Substitutions in a nanobody against an archaeal ribosomal-protein-alanine N-acetyltransferase

The surface that the nanobody covered on its target, an archaeal ribosomal-protein-alanine N-acetyltransferase, ran from a helix bearing aromatic and charged side chains, across several strands, to a loop rich in glycine and phenylalanine. All structures and binding effects described here were predicted by computation, and none was measured.

Target sequence: MHINRVCLPENYTDYFFVDLHRRFPETFIVAEEDGQVVGYIMCRIELGFSNFGFSGLTKKGHIVSIAVLPEHQRKGIGHALITKAMEGMKLYKAKQCFLEVRVTNMQAINLYKKLGFQVTKTIRNYYADGEDAYVMSVKL

Starting nanobody sequence: QVQLVESGGGLVQAGGSLRLSCAASGFTLPIRFAAWYRQAPGKEREWVAAISLVTGEIKYADSVKGRFTISRDNAKNTVYLQMNSLKPEDTAVYYCYVDDFWEYWGQGTQVTVSA

Predicted structure:
């Protein structure tokens, strides 16, 4: 399995992803198996409020999207993608990493807890179907 | 092309009020976070007030708490800073900052508070 930064082709559907990759390439990682992409993580660096209750603004890594193909799950690919992306966030001097996750997605929540993330906030009705999100965060 | 246009600056006597506006245009993604910064002559740019448009959370720098209020009009893509009880030390160029997954800065508007 190879975990690499990726150079994305430009097209309309991928415009947002290409811009994120251009800005923060070290935090945009793909996992490959037998020459095929089996998972990815897409991140950015943003300024915002600390998720750990401190005043002022801090630099944060935001996991915008992560996916692993169902048949490749349970192989540690998600763990590796997040670990590699967080290494990249440190290059941009991010002090913490965060993401949003459905409160019912126990598989993803358990993975993030194993990586040291904790629930730091709940956003009511975050998803289009009305489901709440946890904001899960870890210090970098 | 994304543009941020600040307005509402000017000269005011101490104790007076001003309302700054930051009109945002050209965004293809929803604005997620907005802030006002300021830079006094010879000093570094510092944040003043911020609002998360994802959570609704608002925070202020200690030096302006109780005097300044940040607000938004999502239909107009405009962020406001109501500045009351202005002091000479509030004199600065005020910059709008907006985040829609990309960082954008306005050109700045001068606020001058005379004693």
């Amino acid at each position: 399995m190879h975990i690499n930064r990726v150079c994305l082709p430009e097209n309309y559907t991928d415009y947002f992803f290409v811009d994120l990759h251009r800005r923060f390439p070290e935090t945009f990682i793909v996992a490959e198996e037998d020459g095929q992409v089996v998972g990815y993580i897409m991140c950015r660096i943003e300024l915002g409020f600390s998720n750990f209750g401190f005043s002022g603004l801090t630099k944060k890594g935001h996991i915008v999207s992560i996916a692993v193909l169902p048949e490749h799950q349970r192989k540690g690919i998600g763990h590796a993608l997040i670990t590699k992306a967080m290494e990249g966030m440190k290059l941009y001097k991010a002090k913490q990493c965060f993401l949003e996750v459905r409160v019912t997605n126990m598989q993803a929540i358990n993975l993030y807890k194993k990586l040291g993330f904790q629930v730091t906030k709940t956003i009511r009705n975050y998803y289009a179907d009305g489901e709440d999100a946890y904001v899960m965060s870890v210090k970098l | 092309q994304v543009q941020l246009v600040e307005s509402g600056g000017g000269l005011v006597q101490a104790g007076g009020s001003l309302r700054l506006s930051c009109a945002a245009s050209g965004f293809t993604l929803p604005i997620r976070f907005a802030a006002w910064y300021r830079q006094a002559p010879g000093k570094e740019r510092e944040w003043v007030a911020a609002i998360s448009l994802v959570t609704g959370e608002i925070k202020y720098a200690d030096s302006v708490k109780g005097r300044f209020t940040i607000s938004r009009d999502n239909a107009k893509n405009t962020v406001y800073l109501q500045m009351n009880s202005l002091k000479p030390e509030d004199t600065a160029v005020y910059y709008c900052y907006v985040d829609d997954f990309w960082e954008y800065w306005g050109q700045g508007t001068q606020v001058t508070v005379s004693a």

Residues are numbered sequentially along each chain, without an antibody numbering scheme. Each round made substitutions in the incumbent, the best design up to that point.

Round 1 tested p.Phe33Gly in CDR1, and the predicted effect was unfavorable for binding. The binder's Phe33 had rested against Gly48, Phe49 and Leu57 of the target. With glycine, the binder could not be placed reliably, suggesting that this hydrophobic patch needed a side chain to cover it. The starting design remained the incumbent.

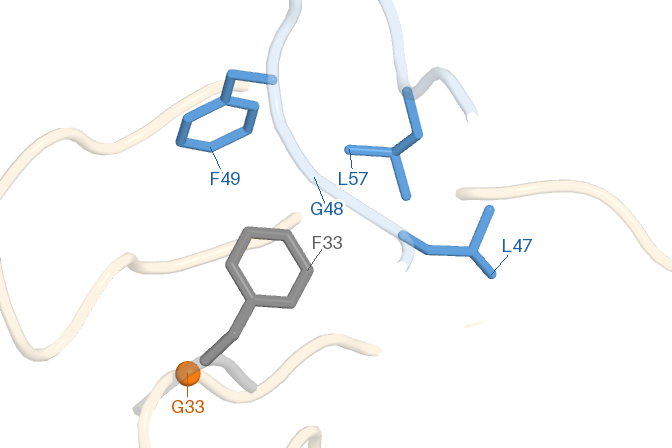
The p.Phe33Gly variant is laid onto the earlier design's pose, with the old side chain gray, the new residue orange, and target Leu47, Gly48, Phe49 and Leu57 blue. The close-ups each come from a single predicted structure, whose polar contacts are dashed; the text goes by what most predictions agree on, which may be fewer bonds.

Against the incumbent, p.Phe33Trp in round 2 was predicted to make a poorer binder. Tryptophan kept the aromatic character, yet no dependable complex emerged, and it was discarded. Its larger ring may not have fitted between target Phe49 and Leu57.

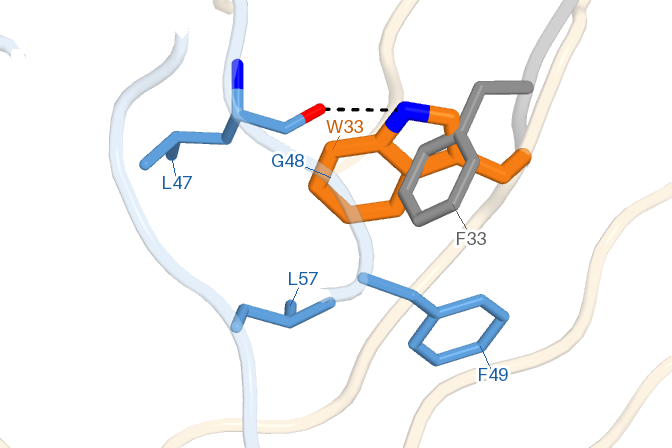
Substitution p.Phe33Trp is shown beside target Leu47, Gly48, Phe49 and Leu57.

Owing to p.Glu57Tyr in round 3, the modelled complex weakened. The binder's Glu57, in CDR2, had lain against target Phe49. An aromatic neighbor might seem to invite another ring, but the variant had no convincing binding position and was dropped.

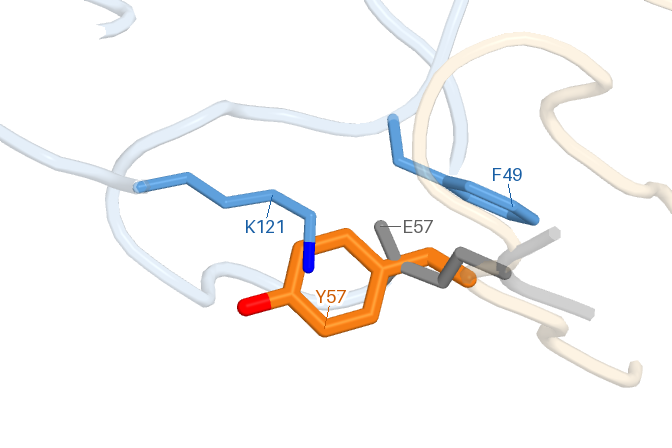
Substitution p.Glu57Tyr is shown with target Phe49 and Lys121.

Round 4 tried p.Glu57Lys, with a computed effect unfavorable for binding. Lysine has a long chain that could have leaned on target Phe49, but placement was again uncertain. Both rejected replacements removed a negative charge near target Lys121, a possible shared cause.

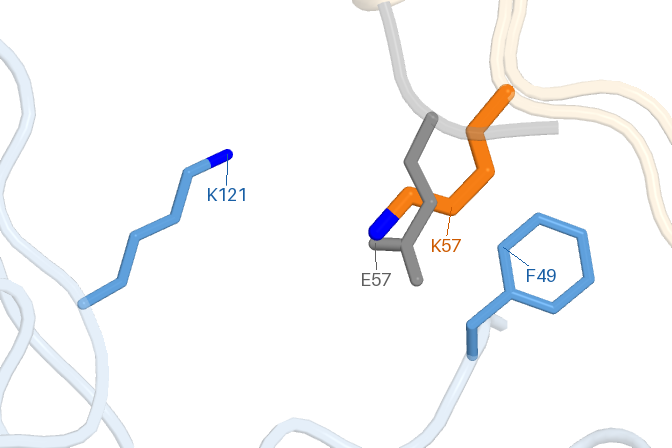
Target Phe49 and Lys121 appear beside p.Glu57Lys.

Compared with the incumbent, p.Leu29Phe in round 5 was predicted to leave binding about the same. Leucine and phenylalanine at this CDR1 position both touched Phe16 on the target helix. The ring apparently added little to an existing hydrophobic contact, so leucine stayed.

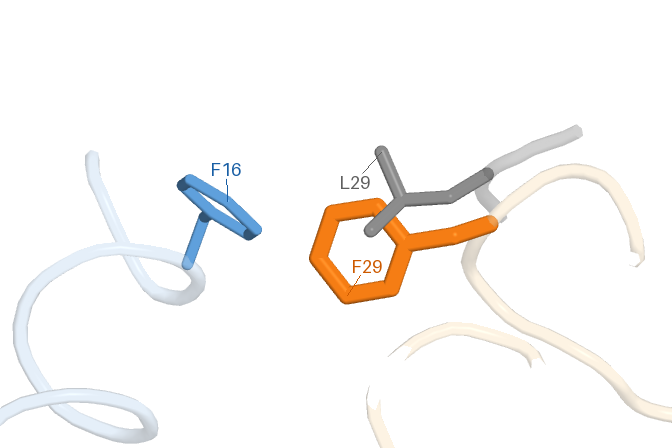
Substitution p.Leu29Phe is shown next to target Phe16.

With p.Glu57Tyr and p.Phe101Tyr together in round 6, the predicted complex weakened. The binder's Glu57 had touched target Phe49, while its Phe101, in CDR3, had met target Phe16, Arg44 and Val64 and hydrogen bonded through its backbone to Arg44. The pair gave no trustworthy arrangement and was rejected. Because p.Glu57Tyr had already fared badly alone, this said little about its partner.

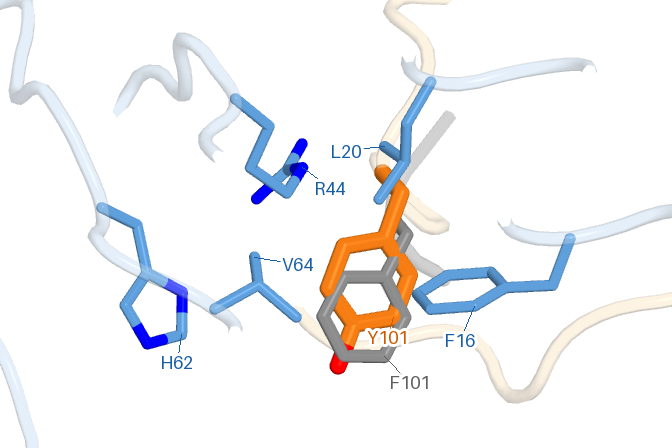
Substitution p.Phe101Tyr is shown among target Phe16, Leu20, Arg44, His62 and Val64.

Round 7 introduced p.Asp99Lys in CDR3, and the expected effect on binding was unfavorable. The binder's Asp99 had formed a salt bridge with target Arg44 while sitting near the like charge of target Glu46. Reversing the charge left the binding position unresolved, so aspartate was kept. Pairing with the arginine probably mattered more than relieving repulsion from the glutamate.

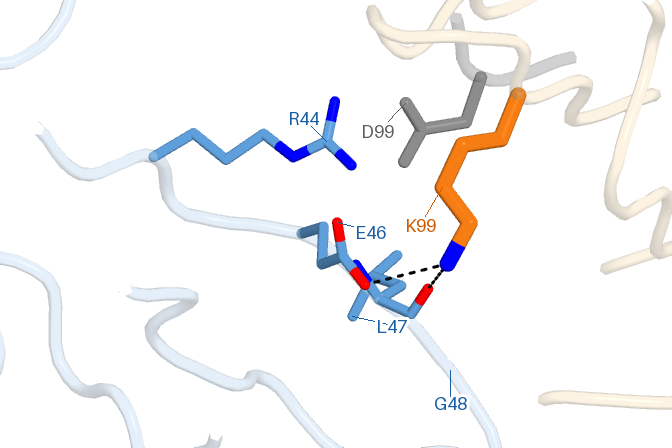
Substitution p.Asp99Lys is shown with target Arg44, Glu46, Leu47 and Gly48.

Against the incumbent, p.Leu29Ile with p.Phe33Trp in round 8 was predicted to give a poorer binder. The original residues had touched the target's Phe16 and its Phe49 patch, respectively, and no reliable new contacts could be assigned. Tryptophan alone could have accounted for the setback, leaving isoleucine's effect unknown. Neither was retained.

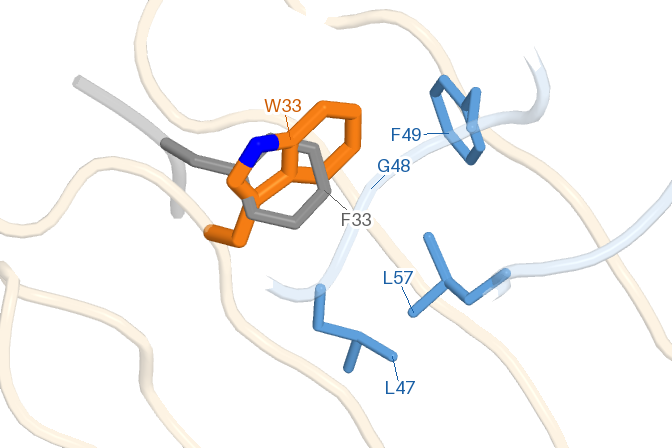
Target Leu47, Gly48, Phe49 and Leu57 are drawn around p.Phe33Trp.

Owing to p.Asp99Tyr in round 9, the computed complex weakened. The variant lacked a credible binding position and was set aside. Tyrosine, like lysine, was both larger than aspartate and unable to form a salt bridge with target Arg44, so either size or charge could have been responsible.

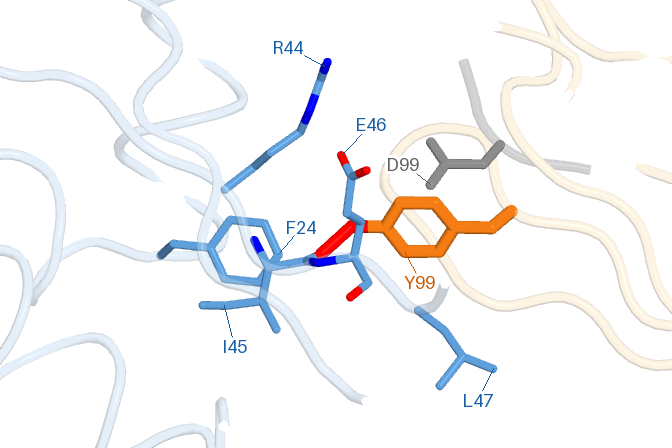
Substitution p.Asp99Tyr is shown near target Phe24, Arg44, Ile45, Glu46 and Leu47.

Round 10 tested p.Lys59Tyr in CDR2, with a predicted effect unfavorable for binding. The binder's Lys59 had lain along target Phe49 and hydrogen bonded to the backbone of target Phe54. A rigid ring perhaps could not follow the same path as flexible lysine. No firm placement emerged, and the starting design still stood.

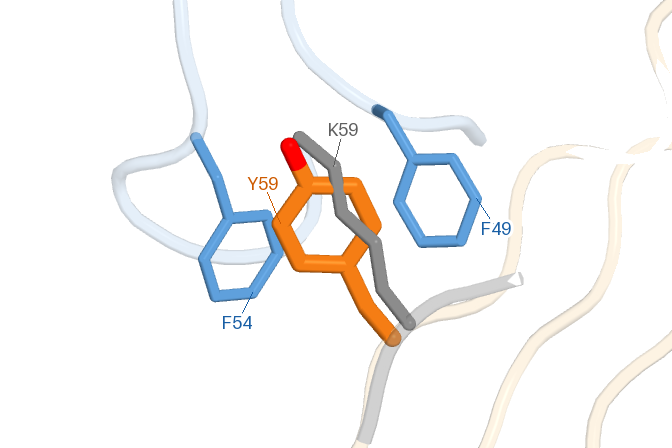
Substitution p.Lys59Tyr is shown with target Phe49 and Phe54.

Against the incumbent, p.Trp102Arg in round 11 was predicted to make a better binder. The binder's Trp102, in CDR3, had pressed against target Asp19, Leu20 and Arg23, whereas arginine only grazed target Tyr15, Asp19, Arg23 and Arg44. Meanwhile, the backbone of binder Phe101 gained a hydrogen bond to target Arg23. Arginine's light contacts hardly explained the gain, but a flexible polar side chain may have let CDR3 settle better against the charged helix. This variant became the incumbent.

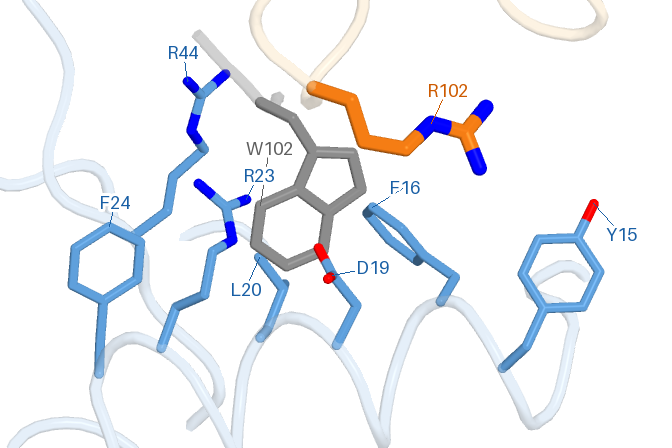
Substitution p.Trp102Arg is shown with target residues including Tyr15, Asp19, Leu20, Arg23 and Arg44.

Owing to p.Arg32Lys in round 12, the modelled complex weakened greatly. The binder's Arg32, in CDR1, had formed a salt bridge with target Glu100. Lysine preserved the charge, yet the variant could not be positioned with confidence and was rejected. Arginine's longer reach or broader hydrogen bonding group may have mattered.

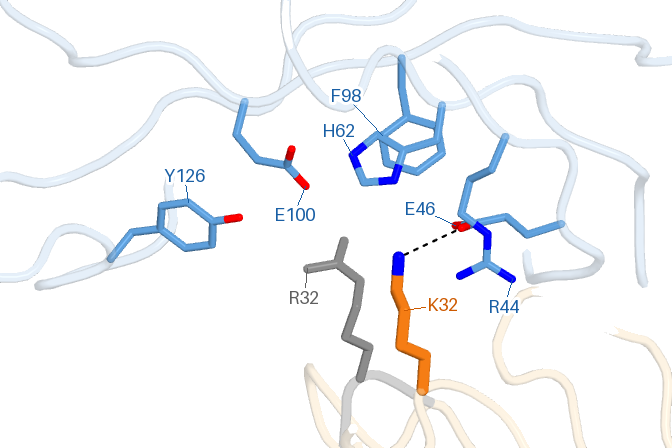
Substitution p.Arg32Lys is shown among target Arg44, Glu46, His62, Phe98, Glu100 and Tyr126.

Round 13 tried p.Phe101Tyr alone, and the predicted effect was favorable for binding. The ring still met target Phe16 and Arg44 but no longer His62 or Val64, and the residue's backbone now hydrogen bonded to target Arg44 as well as Arg23. Elsewhere, binder Tyr37 gained contact with target Leu57 and binder Tyr97 with target Leu47, so the benefit may have come from a broader shift in fit. Binder Arg32 lost its salt bridge to target Glu100, suggesting that this bridge alone did not explain round 12. The substitution was carried forward, a reminder that a member of a failed pair can deserve its own test.

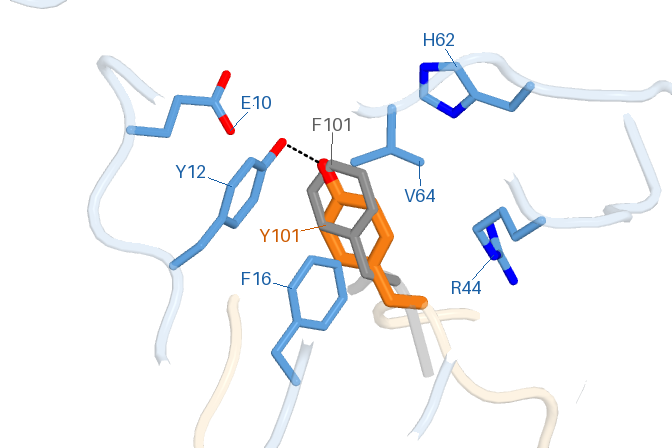
Target Glu10, Tyr12, Phe16, Arg44, His62 and Val64 are drawn around p.Phe101Tyr.

Compared with the incumbent, p.Ser52Asp with p.Asp100Asn in round 14 was predicted to yield a better binder. In CDR2, binder residue 52 touched target Phe49 before and after, while in CDR3, residue 100 had no lasting target contact in either form. Binder Glu103 gained a salt bridge to target Arg23, and binder Arg102 lost a hydrogen bond to target Tyr15. Moving a negative charge out of CDR3 may have helped indirectly, but neither substitution could be credited separately. Both entered the incumbent.

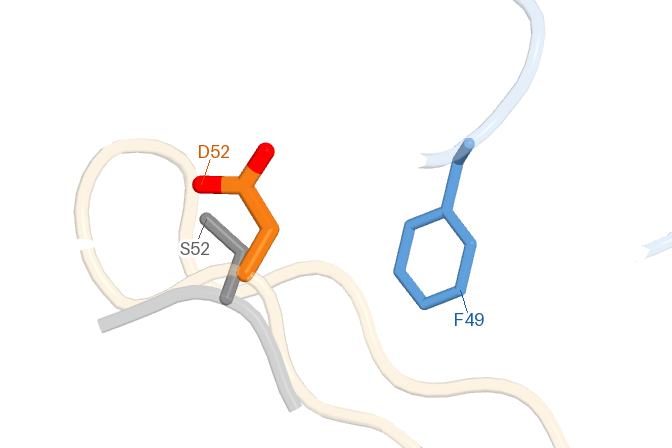
Substitution p.Ser52Asp is shown beside target Phe49.

With p.Gly56Asn in round 15, the modelled complex held about as well as before. Neither residue at this CDR2 position engaged the target consistently. A salt bridge between binder Glu57 and target Lys121 disappeared at no evident cost, which cautioned against explaining rounds 3 and 4 by that pairing alone. Glycine was retained.

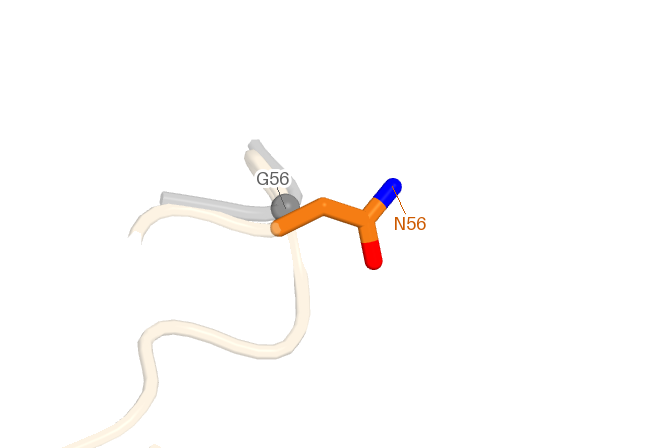
Substitution p.Gly56Asn is shown with no target residue close enough to draw.

Round 16 introduced p.Phe33Ile, and the computed effect was strongly unfavorable for binding. The binder's phenylalanine had still covered target Gly48, Phe49 and Leu57, and isoleucine gave no reliable complex. Together with the glycine and tryptophan results, this suggested a need for a flat ring of the proper size, beyond hydrophobicity alone. The incumbent was unchanged.

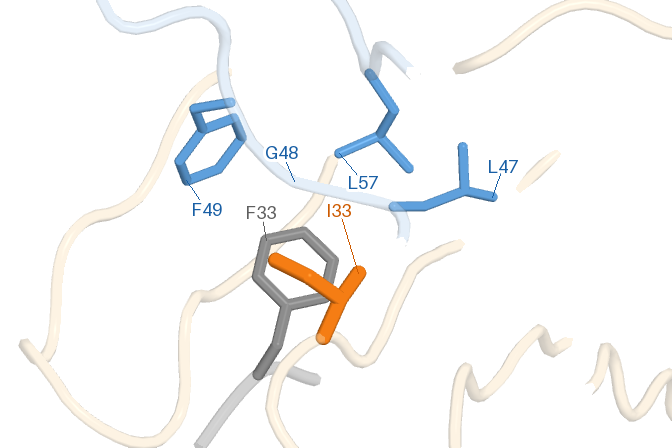
Substitution p.Phe33Ile is shown with target Leu47, Gly48, Phe49 and Leu57.

Against the incumbent, p.Glu103Val in round 17 was predicted to leave binding essentially unchanged. The binder's Glu103, in CDR3, had formed salt bridges with target Arg23 and Arg44, whereas valine merely brushed Arg44. Binder Arg102 regained its hydrogen bond to target Tyr15, perhaps compensating. Salt bridges can also be worth little overall, because charges must shed water to pair. Valine was not adopted.

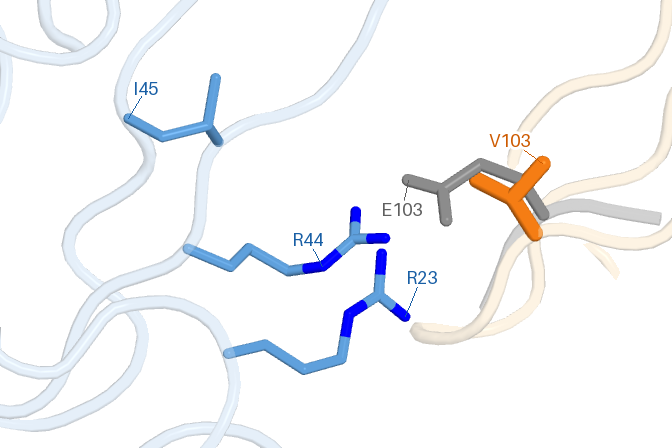
Substitution p.Glu103Val is shown near target Arg23, Arg44 and Ile45.

Owing to p.Asp99Asn and p.Tyr101Leu in round 18, the predicted complex weakened sharply. Binder Asn99 replaced the salt bridge with hydrogen bonds to target Arg44 and the backbone of target Leu47. Binder Leu101 still touched target Phe16 but lost the contact with Arg44 and the backbone hydrogen bonds to Arg23 and Arg44, and binder Glu103 lost its bridge to target Arg23. New contacts from binder Val54, Asn100 and Arg102, to target Ile123, Arg44 and Asp19 respectively, did not make up the difference. A poorer hold on the target's arginines was a plausible cause, though the substitutions' shares could not be separated. Both were discarded.

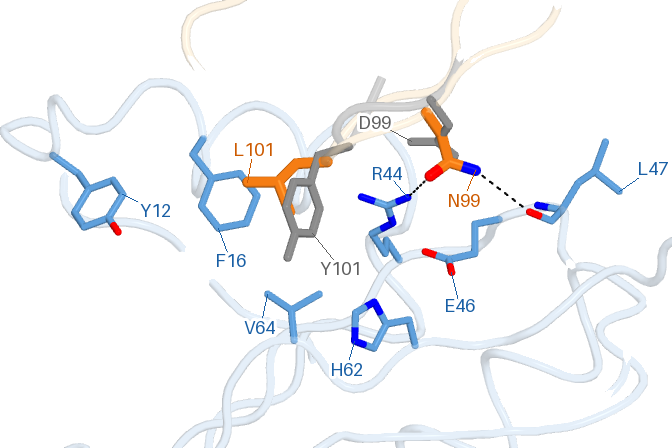
Substitutions p.Tyr101Leu and p.Asp99Asn are shown with target residues including Phe16, Arg44, Glu46 and Leu47.

The best design overall was the incumbent from round 14, carrying p.Ser52Asp, p.Asp100Asn, p.Phe101Tyr and p.Trp102Arg. It was predicted to be a far better binder than the start, with moderate confidence in its modelled interface.

Final nanobody sequence: QVQLVESGGGLVQAGGSLRLSCAASGFTLPIRFAAWYRQAPGKEREWVAAIDLVTGEIKYADSVKGRFTISRDNAKNTVYLQMNSLKPEDTAVYYCYVDNYREYWGQGTQVTVSA

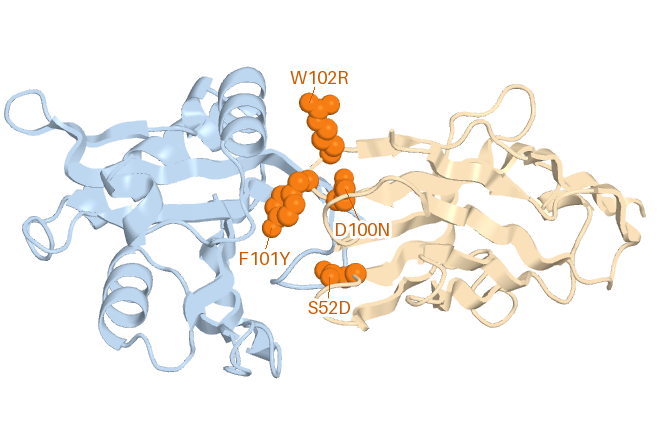
The whole final complex is shown with the target pale blue, the binder pale orange, and side chains differing from the start as orange spheres.

For this target, the predictions favored a binder that closely covered the Phe49 and Leu57 loop while engaging Arg44 and the nearby helix. At the loop, that meant phenylalanine at binder position 33, accompanied by framework Trp47 and by Ala50, Asp52, Glu57 and Lys59 in CDR2. At the strands, it meant binder Arg32 near target Glu100 and a small acid, binder Asp99, facing target Arg44. Toward the helix, it meant binder Tyr101 against target Phe16 and Arg44, and arginine in place of tryptophan at binder position 102, which paired with target Asp19 in the final model despite the like charges of target Arg22 and Arg23 nearby. Binder Asp52 and Asn100 were supported only as a pair.

Binder positions 29, 56 and 103 tolerated the single substitutions tried, without gain. The predictions argued against shrinking, enlarging or branching binder residue 33, using lysine at 32, placing tyrosine or lysine at 57 or 99, placing tyrosine at 59, and giving up the acid at 99 together with the ring at 101.